Nanobody mutations against a DUF4286 domain-containing protein

A helix-borne methionine lies at the heart of this site on a DUF4286 domain-containing protein from Flavobacteriales. All structures and outcomes described here are predictions from models, with no experimental test behind them.

Target sequence: MRQISFNRRSNRILYNITISLEARIFPEWLAFMKENHIPKVFETGCFSGYKICRIIDESTKNYSVSLQYFAVNEEKFRLYSKEFAPSLQMEYSVRFGSNAPAFTTVLHALEEGEIASEIEPSKN

Starting nanobody: EVQLVESGGGLVQAGGSLRLFCAASGFTTDGYRMAWLRQAPGKRREWVALIDDEGRTGYADSVKDRFTISRDNAKNTVSLQMNSLKPEDTAIYFCARLDGLTIYLWGQGTQVTVSS

Predicted complex (target, then binder):
């Protein structure tokens, strides 16, 4: 039986932002986020990665997006929230707060795993 | 009927000062994050200053140490003191009420023009 390999690193705090926008402004929104906003968020040193996903909703014409930041740890997320979030949120709000409204959800990761690939066969 | 009305704009020479006022009606500003935004001709709107419901303030790098946001609860106003004005500060200035990342309300704006 082959041994299942696991990702041993887990980010405990996921900082999720849900954005609702019209599809016509998505390219401009994405460019702003990738070229300006996300780099500034990472300059704080509080996050180790991010993911942008389209939220699939067949019942609406709105183009909904999830942006998740993976906090380095709880202490770094608290630092971000206290010292950096107000200014960075204002930068977002002034640019897109009316036509790409957003709300945040703080998630505590409880469990994750994956099915192992055949990278490291084991001998028993 | 919830309103924000900006005032105090005008023409000023570079190096001069202006004070803008934002009068709120239909709500009290001390319960909200309030901000000053500006938009120059042909440019996108940018943030200038914010004051939160705890009285904490923040500033865009371009105006830091020159501009001061404050709240007067007795008059239900938010103001922006602008010192050492530069031609680059020429813009329509807006007062805004925010909820998190969403702009709830803003006014019609007041024009500030800084001549060289």

Numbering runs sequentially along each chain, without an antibody scheme. The methionine, target Met90, meets binder Ala35, Trp47, Leu50 and Leu98. In the binder's CDR3, Leu101 reaches between the target's helix and its strand residues Ala102 and Thr104. Each variant is made from and compared with the working design, initially this nanobody.

I103K, in CDR3, underperforms in silico and is dropped. The isoleucine rests against target Ser93 and shares a backbone hydrogen bond with Gly97. Lysine may be costly to bury there, but the variant has no reliable modelled pose to confirm this.

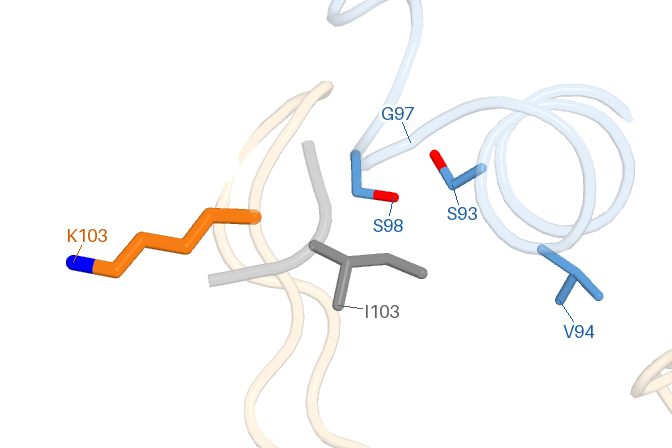
I103K beside target Ser93 and Gly97, with the old side chain gray, the new one orange and target residues blue. In every panel, a dashed line is a polar contact in that particular model; the text follows the consensus of the predictions, so the two can differ.

With D52L/G58R, in CDR2, predicted affinity is far higher, and the pair enters the working design. Neither original residue holds a steady contact. Leu52 now lies against target Pro86, while Arg58 forms a salt bridge with target Glu83 and a hydrogen bond to the Lys82 backbone. Both matches make chemical sense, and their shares cannot be separated. CDR3 meanwhile loses its contact with target Tyr92 and its bond to Gly97.

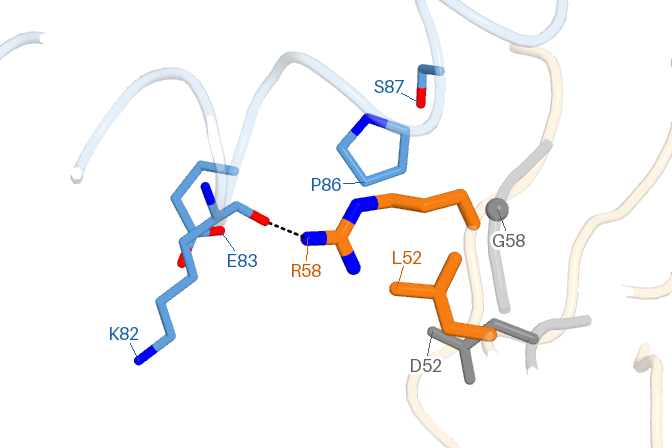
D52L/G58R with target Lys82, Glu83, Pro86 and Ser87.

L52F/L101F leaves predicted affinity about the same and is not kept. Phe52 still meets target Pro86, and Phe101 adds target Tyr92 to the leucine's partners. Other contacts come and go, with binder Leu50 leaving Pro86 and binder Arg56 losing a hydrogen bond to target Lys82, so gains and losses may cancel.

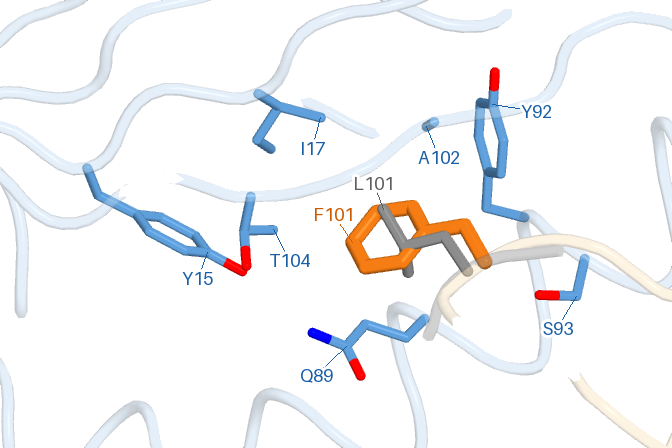
The L101F mutation of this pair, among target Tyr92, Ala102 and Thr104.

L101F alone is predicted to stabilize the complex and is carried forward. The ring keeps the leucine's contacts with target Gln89, Ala102 and Thr104, and adds Ile17 and Tyr92, while the backbone still bonds to Ser93. It probably fills the space between helix and strands more completely. The comparison also suggests that Phe52 offsets this benefit in the preceding variant.

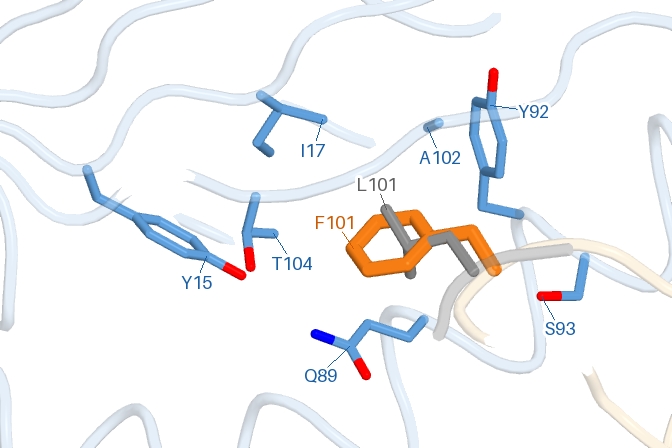
L101F among target Ile17, Gln89, Tyr92, Ala102 and Thr104.

T102F, in CDR3, underperforms by a wide margin in silico. The threonine fits against target Ser98 and Pro101, whereas phenylalanine only grazes Ser93, and binder Tyr104 also loses Ser98. The ring seems too bulky to take the threonine's place.

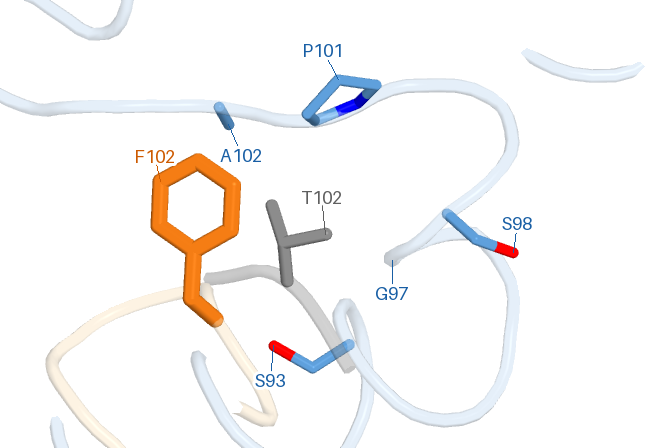
T102F near target Ser93, Ser98 and Pro101.

Predicted affinity is lower for T102L/I103V. Leu102 gives up the threonine's contacts, and Val103 merely brushes target Ser93, where isoleucine sits snugly. Either mutation could be responsible, though the result fits a preference for a small residue at 102. Binder Thr102 and Ile103 stay.

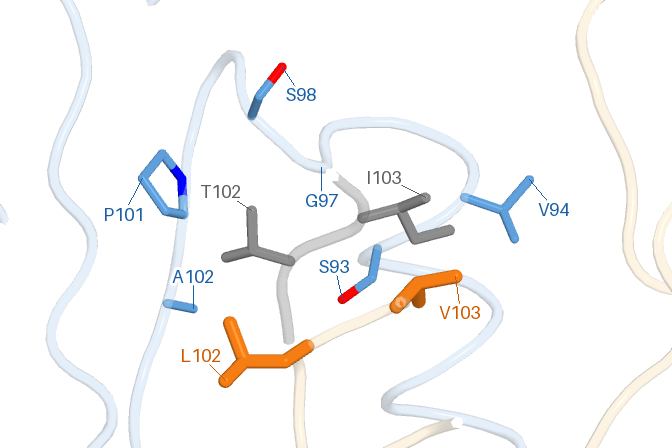
T102L/I103V near target Ser93, Val94, Ser98 and Pro101.

L52N is predicted to destabilize the complex. Asparagine loses the leucine's contact with target Pro86, binder Leu50 also leaves that proline, and binder Arg58 loses its salt bridge. A polar amide is probably a poor partner for the nonpolar proline ring, so Leu52 remains.

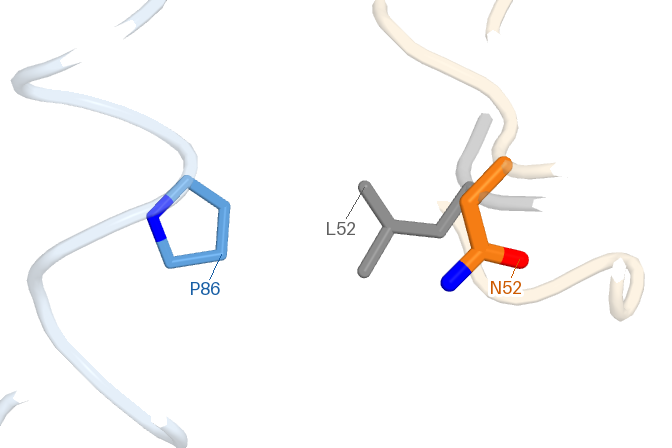
L52N next to target Pro86.

For L50N, in CDR2, predicted affinity is far lower. The leucine spans target Pro86 and Met90, and the variant cannot be placed on the target with confidence. Loss of hydrophobic cover is a plausible cause, though there are no new contacts to inspect.

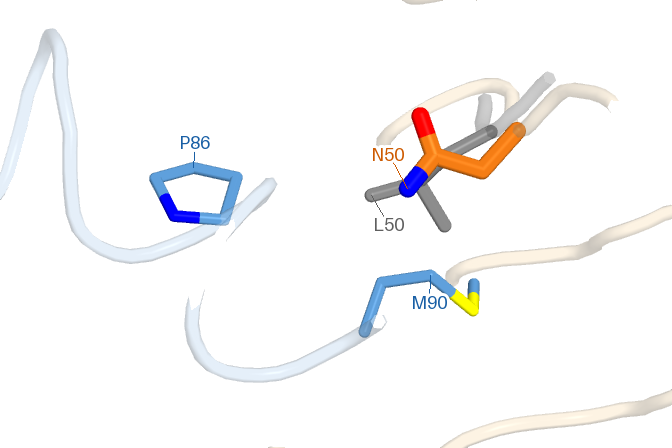
L50N with target Pro86 and Met90.

L50I also underperforms in silico. Isoleucine keeps target Met90 but trades Pro86 for Ser87, and binder Arg58 loses its bond to the target's Lys82 backbone. Hydrophobicity alone appears insufficient, and branching close to the backbone may fit less well here. Leucine is retained.

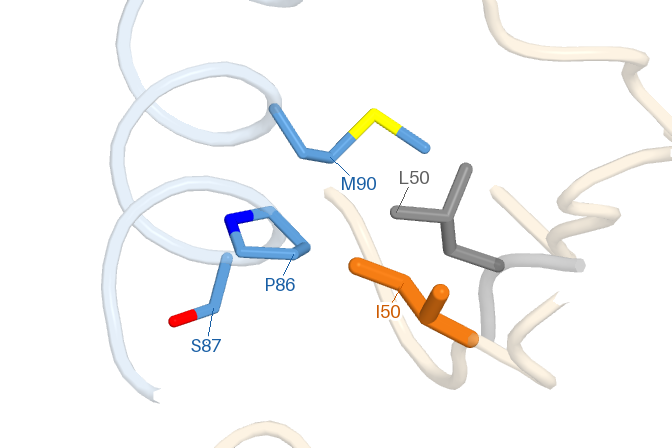
L50I beside target Pro86, Ser87 and Met90.

G31D/F101Y is predicted to destabilize the complex severely. Position 31, in CDR1, has no steady target contact before or after, and Tyr101 keeps all the phenylalanine's partners, so the contacts do not explain the drop. A buried hydroxyl or a CDR1 distorted by losing glycine could be at fault. Neither mutation is kept.

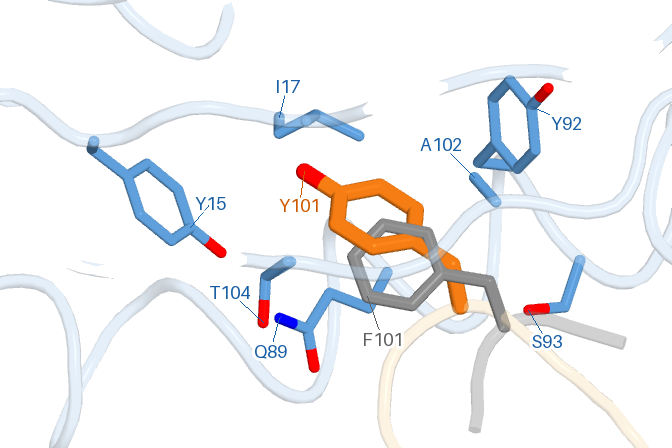
F101Y among target Ile17, Gln89, Tyr92 and Thr104.

Y104E, in CDR3, lowers predicted affinity. The tyrosine leans on target Ser98, but glutamate finds no lasting partner, and binder Thr102 loses target Ser98 and Pro101. The ring may help seat this stretch of the loop.

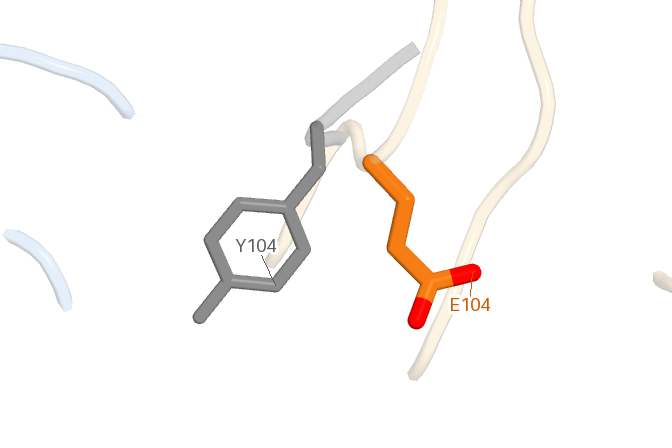
Y104E, with the old binder laid onto the new pose and no target residue close enough to draw.

L98I, in CDR3, performs about as well as the working design in silico and is not adopted. Both isomers touch target Met90. Binder Ala35 loses that methionine while binder Arg56 gains a salt bridge to target Glu83, among shifts that apparently balance out.

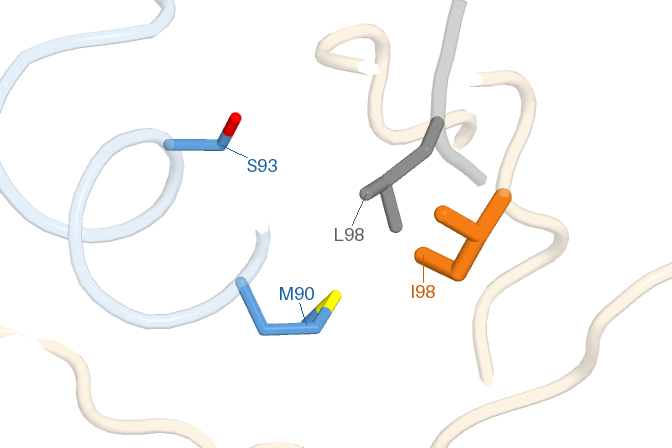
L98I beside target Met90 and Ser93.

With L52I/F101M, predicted affinity is lower. Ile52 still meets target Pro86, but Met101 no longer reaches target Ile17 or Thr104, and binder Thr102 loses its packing. This fits the idea that a ring fills the space better than a flexible chain, although Ile52 may share the blame.

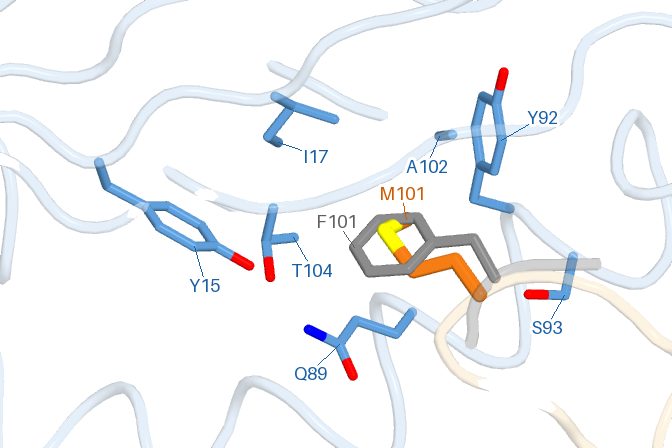
F101M among target Ile17, Tyr92, Ala102 and Thr104.

L50F makes little difference in silico, so leucine stays. Phenylalanine keeps target Pro86 and Met90 and adds Ser87, while binder Trp47 loses target Glu91. The position seems to tolerate a larger hydrophobic residue that still covers both the proline and the methionine.

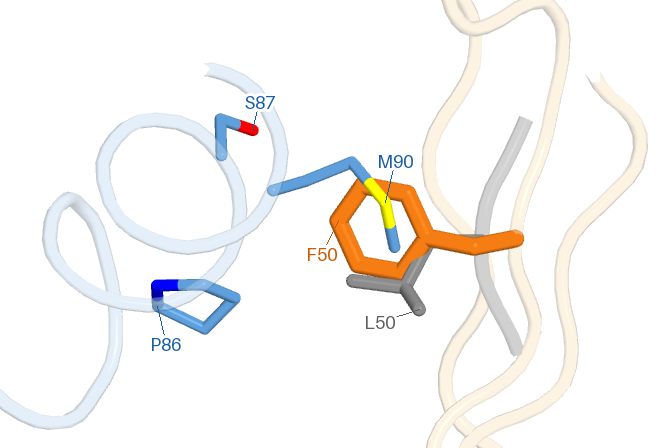
L50F with target Pro86, Ser87 and Met90.

Y104L underperforms the working design in silico. Like glutamate, leucine makes no steady contact, and binder Thr102 again parts from target Ser98. Since charged and aliphatic replacements both fall short, the tyrosine's shape or reach probably matters.

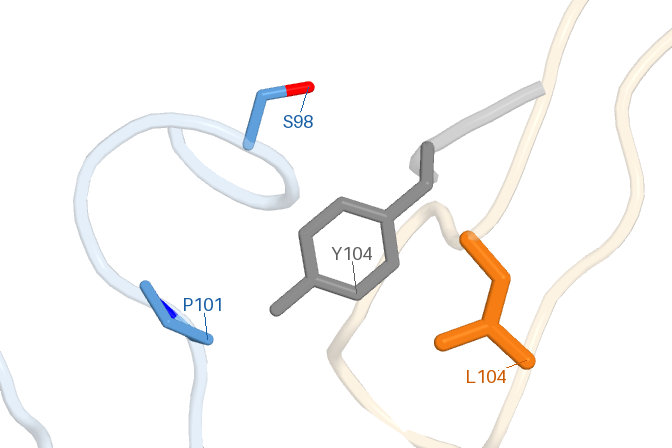
Y104L near target Ser98 and Pro101.

L98F outperforms the working design in silico and is kept. Like leucine, the ring lies against target Met90. Around it, binder Leu37 gains Met90, Leu50 gains target Ser87 and binder Arg44 gains packing with target Arg95. Losses include the binder's Ala35 contact with Met90 and its Arg33 hydrogen bond to target Gln89. The larger side chain may enclose the methionine well enough to outweigh them.

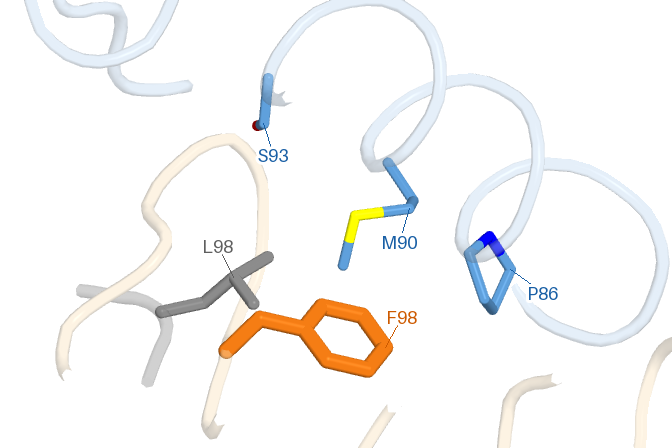
L98F beside target Pro86, Met90 and Ser93.

The best design overall carries D52L/G58R/L98F/L101F. Its predicted affinity is far higher than the starting nanobody's, and its interface is modelled with confidence.

Final sequence: EVQLVESGGGLVQAGGSLRLFCAASGFTTDGYRMAWLRQAPGKRREWVALILDEGRTRYADSVKDRFTISRDNAKNTVSLQMNSLKPEDTAIYFCARFDGFTIYLWGQGTQVTVSS

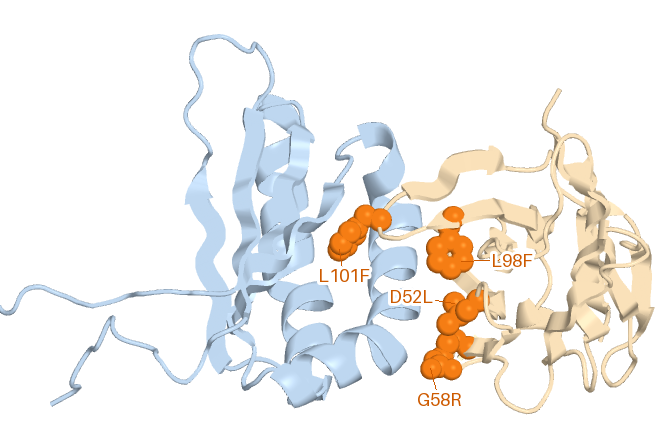
The final complex, with the target pale blue, the binder pale orange and side chains that differ from the start as orange spheres.

The predictions favor a binder that surrounds target Met90 with hydrophobic side chains, here Leu37, Trp47, Leu50, Phe98 and Ile103. Phenylalanine is preferred at binder 98, and also at 101, where it reaches from the target's helix to Ile17 and Thr104 on the strands. Target Pro86 is best served by leucine at binder 52 and leucine or phenylalanine at 50. Beside it, binder Arg56 and Arg58 engage target Glu83 and the Lys82 backbone, although neither arginine is tested alone. In CDR3, the models favor keeping the small Thr102, the nonpolar Ile103 and the aromatic Tyr104.

They disfavor asparagine at binder 50 or 52, isoleucine at 50, bulk at 102, lysine at 103, and glutamate or leucine at 104. Tyrosine and methionine at 101 also warrant caution, though each appears only alongside another mutation.